Recognition of a winged helix-turn-helix domain by an antibody Fv

The surface covered by this antibody fragment ran along a helix and onto the neighbouring strands and loop of its target, an ArnR1-like winged helix-turn-helix domain-containing protein from Candidatus Nitrosocosmicus oleophilus. Every structure and binding outcome described here was computed rather than measured.

Target sequence: MLLSLKEDLIVKILEISKEGIAKSKIFESLTYLSKSQINRTLAYIVDNRMLQFTEINLQYVTTDKGLSYLEDRYNQKL

Starting design: VH: QVQLQQSGTELVMPGASVKMSCKASGYTFTSYSMHWVKQRPGQGLEWIGSIFPYNGKTSHNEKFKGKATLTVDESSSTAYMQLSSLTSEDSAVYFCSRLYEGLKYLEYWGQGTSVTVSS VL: DIVLTQSPAILSVSPGERVSFSCRASQNIGDYLHWYQQRTNESPRLIIKYIDMLQSGIPSRFSGSGSGTDFTLSINSVESEDIADYYCQQTESLPWTFGGGTKLELK

Structure prediction before any mutation:
Amino acid sequence: MLLSLKEDLIVKILEISKEGIAKSKIFESLTYLSKSQINRTLAYIVDNRMLQFTEINLQYVTTDKGLSYLEDRYNQKL
Amino acid sequence: QVQLQQSGTELVMPGASVKMSCKASGYTFTSYSMHWVKQRPGQGLEWIGSIFPYNGKTSHNEKFKGKATLTVDESSSTAYMQLSSLTSEDSAVYFCSRLYEGLKYLEYWGQGTSVTVSS
Amino acid sequence: DIVLTQSPAILSVSPGERVSFSCRASQNIGDYLHWYQQRTNESPRLIIKYIDMLQSGIPSRFSGSGSGTDFTLSINSVESEDIADYYCQQTESLPWTFGGGTKLELK
Repeated sequence: MLLSLKEDLIVKILEISKEGIAKSKIFESLTYLSKSQINRTLAYIVDNRMLQFTEINLQYVTTDKGLSYLEDRYNQKL
Repeated sequence: QVQLQQSGTELVMPGASVKMSCKASGYTFTSYSMHWVKQRPGQGLEWIGSIFPYNGKTSHNEKFKGKATLTVDESSSTAYMQLSSLTSEDSAVYFCSRLYEGLKYLEYWGQGTSVTVSS
Repeated sequence: DIVLTQSPAILSVSPGERVSFSCRASQNIGDYLHWYQQRTNESPRLIIKYIDMLQSGIPSRFSGSGSGTDFTLSINSVESEDIADYYCQQTESLPWTFGGGTKLELK
């Protein structure tokens, strides 16, 4: 099932975006994945309101909903 | 919710100019570029350009440089497009639109402004 | 400019039939291909993003496929509410361009 791989990618993107991150730096952090996979995962995360983007600084930042998702995942691992 | 409300139908004379508006609500207006799209009957859709309200910076499809002038009024959260030297080729519906959260597809659309240039 | 060629210009079908819309790009655009639906007197509406990602609120009878230069939008069982014009768009490079559209109509 692809769900666990997708969840790991979601978690990684939310983690690196906590302080704000440029889209290009997300790609640089995930060079082992195709551009298509990253774009599709970003679309999913934004659809679920876990990231927010502004053109002022051209960055994604993890929302409160995204931080809650991370907390839930951390609790499940422990 | 993001909403884009455009101004009403324009019936104008050849050679004149027209200025239409797009009032944004439901988001921080200065944080996202406003895009404009032209649709002529049977001709499909053409991207005109964009303006970033934060600093007024514009980008144009080369076909529309000199034809379309893009401006904003930050205090009213309103974007404007002015079309100059109107001809029958400018008769169309014009949409304002916004990208979705840094992804390069147009998620939010105004209802369109119809411009008819009388012969 | 990247040219998107949609074919056919008009599709005439009966309700319940499967239908496919073709979009061909003049050069490789990767996965930066999106599909819009436009009903009469309405604004365009995003239905598929990045080739095959169904937009929230769009019925599952819609699907997308393709890669590189050849892309397909499909409706597996056409309903009367699907009568509209359909446009593909590329966002790989500026200026962003649209296909000429395909009109879906009932027989």

The prefixes H: and L: mark the binder's heavy and light chains, and target residues carry no prefix. Numbering is sequential along each chain.

In the starting model, CDR-H3 covered A43 and V46, a nonpolar patch on the helix. The light chain met the polar groups around it, with salt bridges from L:D52 to R40 and from L:K49 to D47. CDR-H1 and CDR-H2 lay along F53 to I56. Each mutant was made from the best design so far, initially this one.

Predicted affinity after H:Y105->G was greatly reduced. The CDR-H3 tyrosine had only grazed A43 and D47, yet the mutant could not be placed reliably on the target. Such slight contacts did not explain the loss, although glycine may have left the loop too flexible.

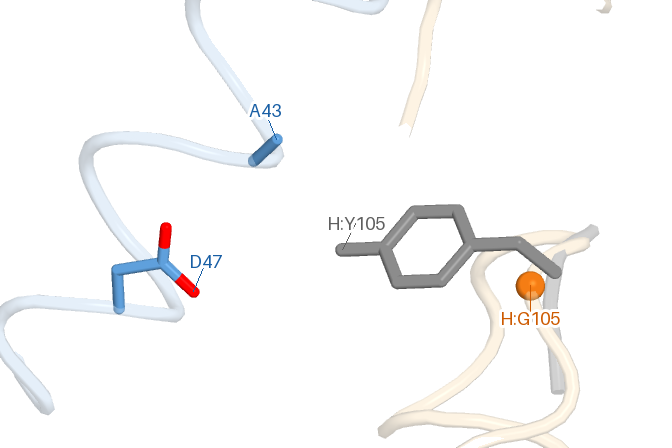
H:Y105->G near A43 and D47, with the old side chain gray, the new residue orange and the target's residues blue. Here and below, any dashes link polar atoms that lie close in one sampled model; the text counts only contacts that most of the models share.

The combination of H:S31->D, H:Y100->G and L:E92->D was flagged in prediction as far looser than the best design so far. H:Y100 had packed against and hydrogen-bonded to V46 and D47, H:S31 had met T54 and E55, and L:E92 had no lasting contact. No dependable complex emerged. Losing the ring or placing an acid near E55 could each have contributed.

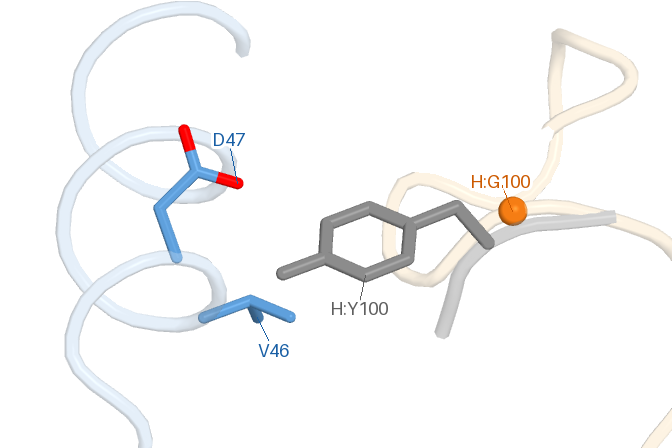
H:Y100->G beside V46 and D47, with the mutant laid onto the earlier design's pose.

The mutant carrying H:S31->R and H:S33->Q was predicted to bind worse. Both CDR-H1 serines had hydrogen-bonded to E55, H:S31 through its backbone. Longer side chains may have crowded this close approach, but their placement was uncertain and their effects could not be separated.

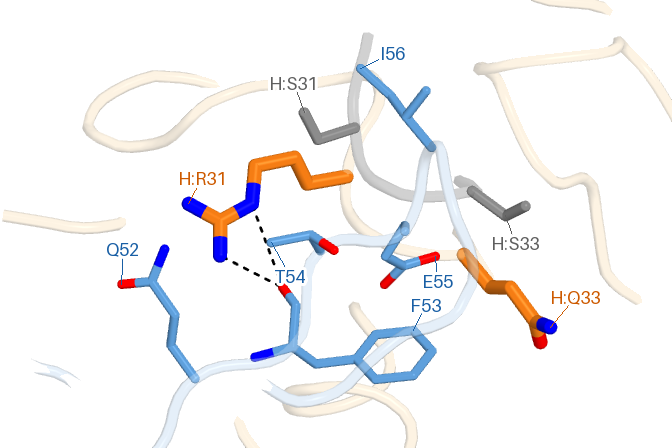
H:S31->R and H:S33->Q beside the target segment from Q52 to I56.

With H:Y32->R, H:F52->S and L:Y50->L, the modelled antibody looked like a worse binder than the best design so far. These aromatic residues had rested, respectively, on F53, on E55 and I56, and on N39. The new contacts were unresolved, but the loss of broad packing surfaces was a plausible cause.

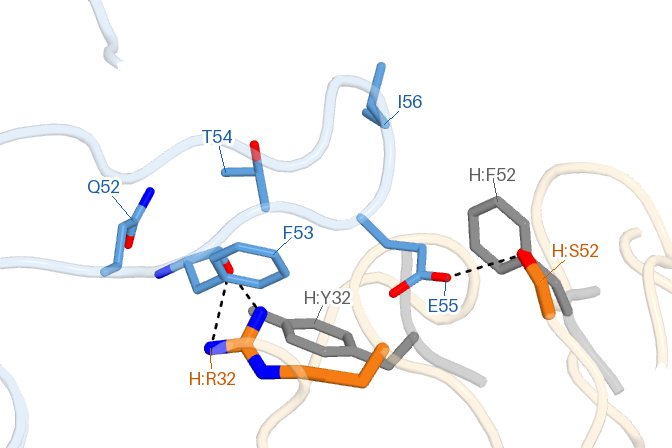
H:Y32->R and H:F52->S near F53, E55 and I56.

Computed engagement of the target waned sharply after H:E101->R. This CDR-H3 glutamate had linked helix and strands, lying against V46 and hydrogen-bonding to the F53 backbone and, through its own backbone, to Y60. The mutant had no settled position. Arginine, longer and a hydrogen-bond donor, probably suited the space poorly.

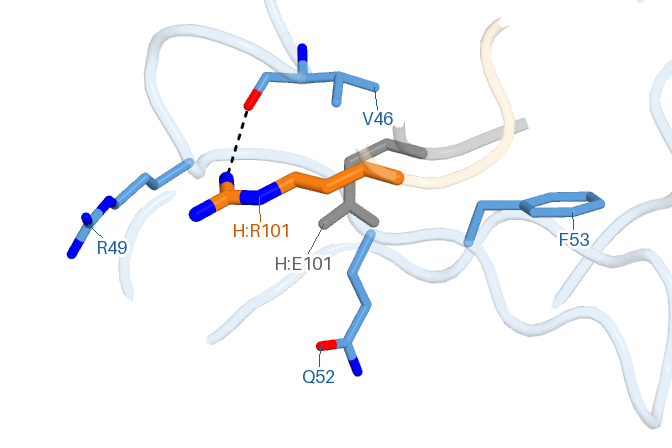
H:E101->R among V46, R49, Q52 and F53.

When H:Y105->K was engineered into the binder, the target was predicted to find it a much looser partner. Lysine might have paired with nearby D47, but no reliable complex appeared. Since glycine had also fared badly, the tyrosine ring may have supported the shape of CDR-H3 despite its faint contact with the target.

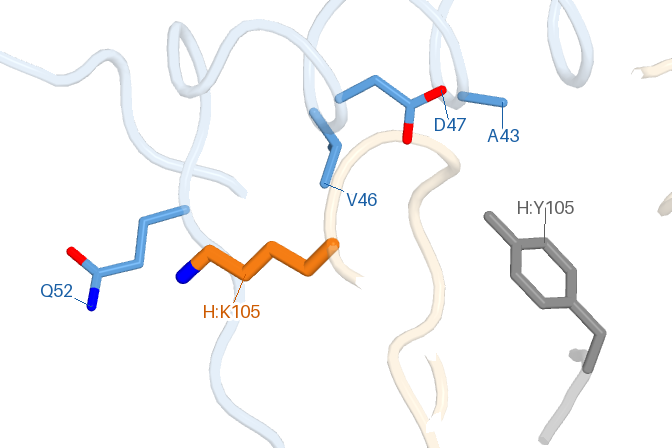
H:Y105->K near A43, V46 and D47, superimposed on the earlier design's pose.

Expected affinity after H:F52->R and H:E101->F fell steeply. One mutation took a CDR-H2 ring away from E55 and I56, while the other put a ring where glutamate had bonded to the F53 backbone. Either could have spoiled the fit, and the model was too uncertain to distinguish them.

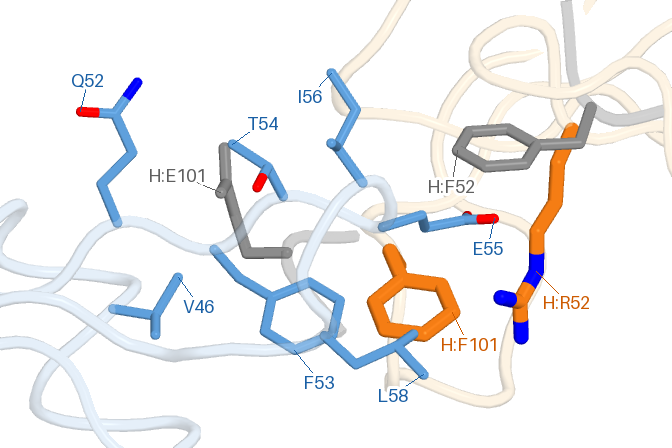
H:E101->F and H:F52->R near V46, F53, E55 and I56, laid onto the earlier design's pose.

The mutant with H:Y32->H, H:E101->L and H:L103->A registered in prediction as much looser. H:Y32 and H:E101 had both bonded to the F53 backbone, and H:L103 had covered A43. The new arrangement was undefined, but leucine offered no side-chain hydrogen bond, and the shorter histidine and alanine may have fallen short of their partners.

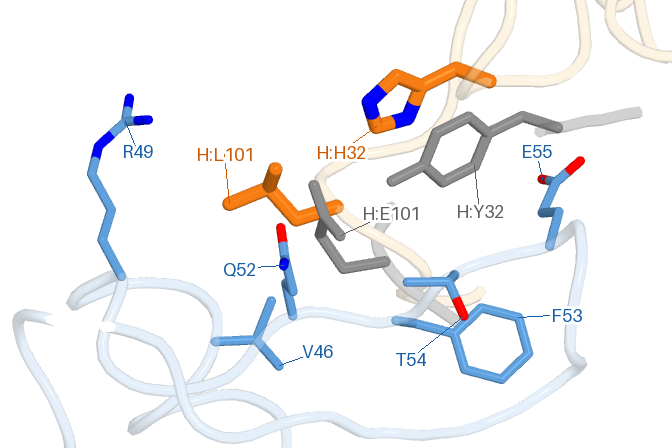
H:E101->L and H:Y32->H near V46, F53 and E55.

For H:Y100->N, H:G102->R and L:K49->R together, the prediction was far worse binding. H:Y100 and the framework residue L:K49 had both held D47, while H:G102 had brushed K23, F53 and Y60. No trustworthy placement was found. Arginine may have lacked room at the glycine position, although the changes around D47 offered another explanation.

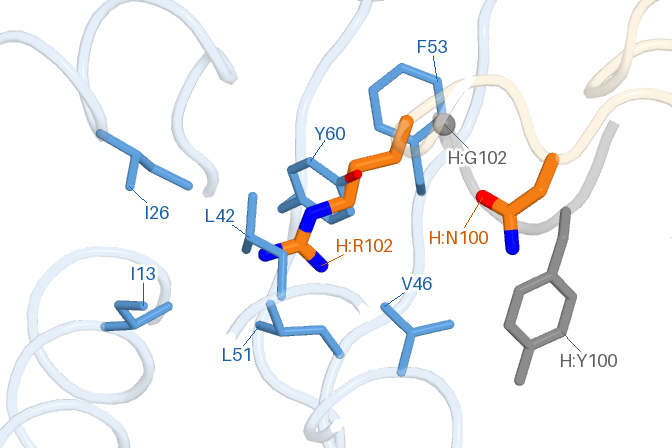
H:G102->R and H:Y100->N near L42, V46, F53 and Y60, superimposed on the earlier design's pose.

The model of H:S33->Y, H:F52->R and H:E101->Q looked like a much worse binder. The first two positions had contacted E55, and the third had bonded to F53. Its binding geometry remained unclear. Glutamine kept roughly the shape of glutamate, but the accompanying mutations prevented any conclusion about charge alone.

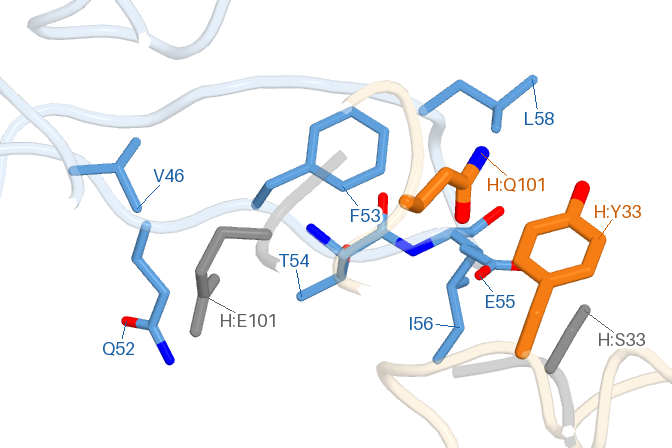
H:E101->Q and H:S33->Y near V46, F53 and E55, laid onto the earlier design's pose.

Predicted engagement waned markedly with H:Y100->W and L:D31->R. The tyrosine had hydrogen-bonded to V46 and D47, and the CDR-L1 aspartate to S36. Tryptophan lacked the hydroxyl, and arginine brought positive charge toward K35 and R40. Both were plausible liabilities, though the new contacts could not be established.

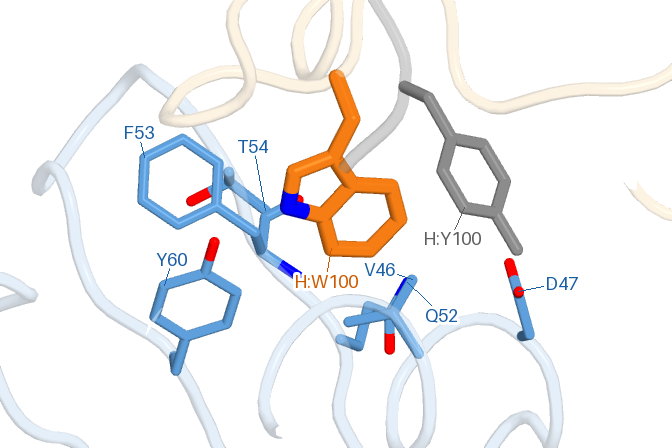
H:Y100->W near V46, D47 and F53, superimposed on the earlier design's pose.

With H:S33->Q and L:D31->F built in, the antibody was predicted to be a tighter partner, and it became the best design so far. H:Q33 still hydrogen-bonded to E55, though no longer through its backbone. L:F31 exchanged the aspartate's bond to S36 for packing against N39, R40 and A43. The binder shifted, bringing H:L103 onto V46 and D47 and letting H:Y105 bond to D47, while H:Y32 left F53 and H:S31 lost its backbone bond to E55. Better nonpolar coverage of the helix may have outweighed those losses, but neither mutation was tested alone.

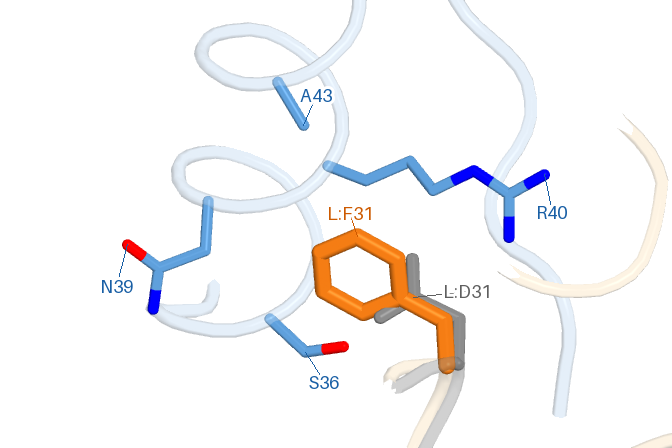
L:D31->F near S36, N39, R40 and A43, with the old binder laid onto the new pose.

Computed affinity after H:S31->M, H:Y100->W and L:M53->V was far below that of the new best design. In the shifted complex, H:S31 had skimmed E55 and I56, H:Y100 had bonded to R49, and L:M53 in CDR-L2 had lain against Y44 and D47. The mutant could not be positioned with confidence. Tryptophan again accompanied a large loss, but the shorter reach of valine could also have mattered.

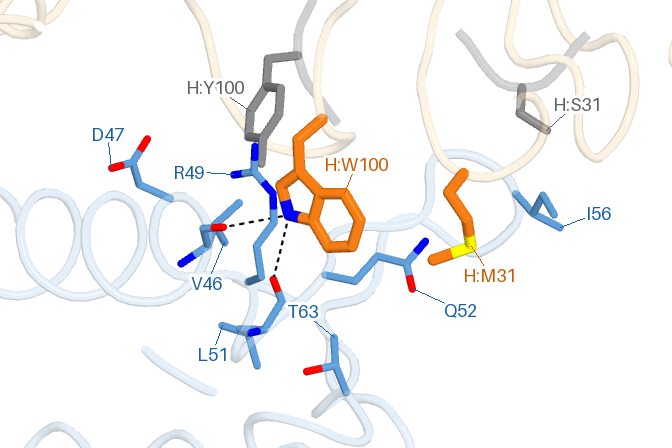
H:Y100->W and H:S31->M near D47, R49 and I56.

The set H:L103->I, H:K104->E and L:Y50->F was flagged in prediction as tighter than the best design so far, and all three were carried forward. H:I103 covered L42, A43 and V46, trading contact with charged D47 for a nonpolar neighbour. Where lysine had found no steady partner, H:E104 formed a salt bridge with K23 and a hydrogen bond to N39, suggesting that an acid suited this basic region. L:F50 extended its packing from A43 to N39 and R40, and its backbone bonded to R40. The binder moved again, with H:T28 taking up E55 as H:Q33 and H:F52 released it. The share of each mutation remained unknown.

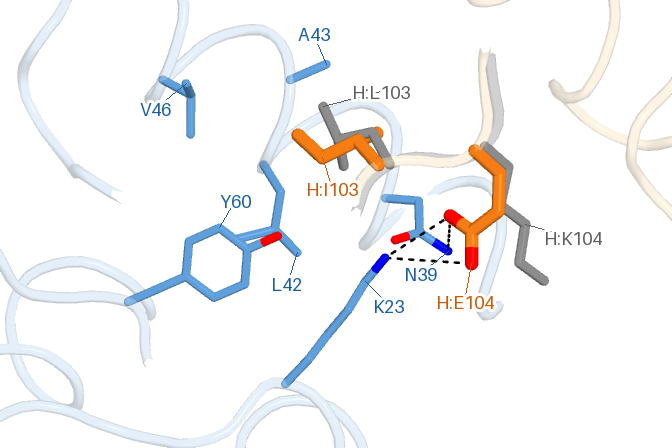
H:L103->I and H:K104->E near K23, N39, L42 and V46, with the old binder laid onto the new pose.

The L:Y32->G mutant was predicted to bind better, and it became the best design so far. This CDR-L1 tyrosine had packed against K35, S36 and N39 and hydrogen-bonded to the latter two, whereas glycine merely grazed S36. However, H:I103 and H:E104 now packed against N39, and H:Y54 reached L58, while H:Y100 left V46 and the H:E104 salt bridge to K23 was lost. Removing the ring may have let CDR-H3 settle more closely against the helix.

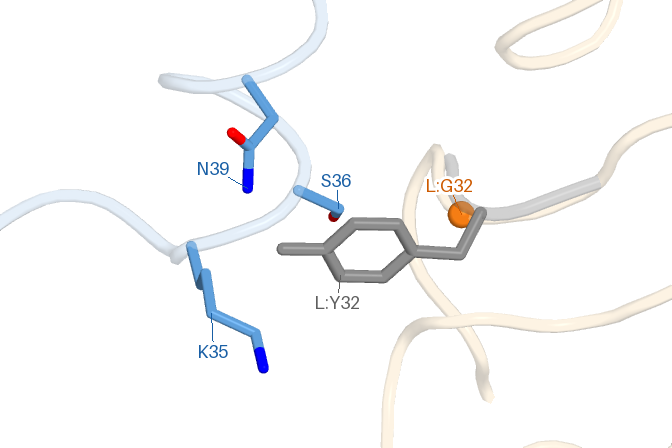
L:Y32->G beside K35, S36 and N39.

With H:F52->M, L:F50->Y and L:T91->R, the modelled antibody looked like a far worse binder, and the mutations were not retained. L:Y50 preserved the contacts of phenylalanine, H:M52 lost a marginal touch on L58, and neither residue at position 91 in CDR-L3 made steady contact. These local differences explained little. Elsewhere, H:Y100 gained A43, but H:E101 lost its packing on V46 and F53 and H:G102 its backbone bond to K23, suggesting an indirect disturbance of CDR-H3.

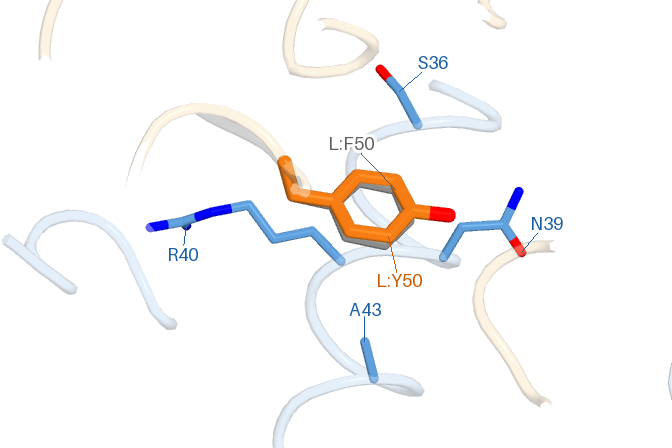
L:F50->Y beside S36, N39, R40 and A43.

The best design overall combined H:S33->Q, H:L103->I, H:K104->E, L:D31->F, L:Y32->G and L:Y50->F, and was predicted to bind far better than the starting antibody, with a confidently modelled interface.

Final design: VH: QVQLQQSGTELVMPGASVKMSCKASGYTFTSYQMHWVKQRPGQGLEWIGSIFPYNGKTSHNEKFKGKATLTVDESSSTAYMQLSSLTSEDSAVYFCSRLYEGIEYLEYWGQGTSVTVSS VL: DIVLTQSPAILSVSPGERVSFSCRASQNIGFGLHWYQQRTNESPRLIIKFIDMLQSGIPSRFSGSGSGTDFTLSINSVESEDIADYYCQQTESLPWTFGGGTKLELK

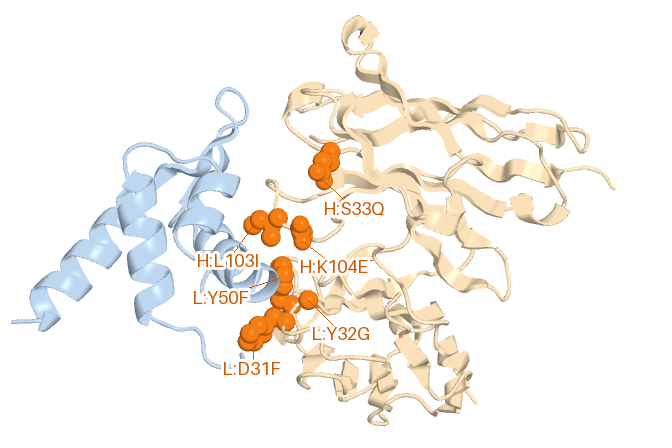
The whole final complex, with the target pale blue, the binder pale orange and the side chains that differ from the start as orange spheres.

The predictions favored a binder that covered the helix with nonpolar side chains and matched the charges around it. H:I103 lay over N39, L42, A43 and V46, with L:F31 and L:F50 against R40 and a glycine at L:32 apparently leaving room. At the edges, H:E104 paired with K35, L:D52 with R40 and L:K49 with D47, while L:M53 covered L2, A43 and Y44. H:E101 and H:G102 reached toward F53, Y60 and K23, and the polar residues H:T28, H:S31 and H:Y32 held E55.

The clearest things to avoid were glycine or lysine in place of H:Y105, arginine in place of H:E101, and a return to tyrosine at L:32. The predictions also favored keeping H:Y100 and H:F52, although these were changed only alongside other residues. Visible contact alone was a poor guide: the nearly detached H:Y105 tolerated neither replacement, whereas removing the well-connected L:Y32 improved predicted binding.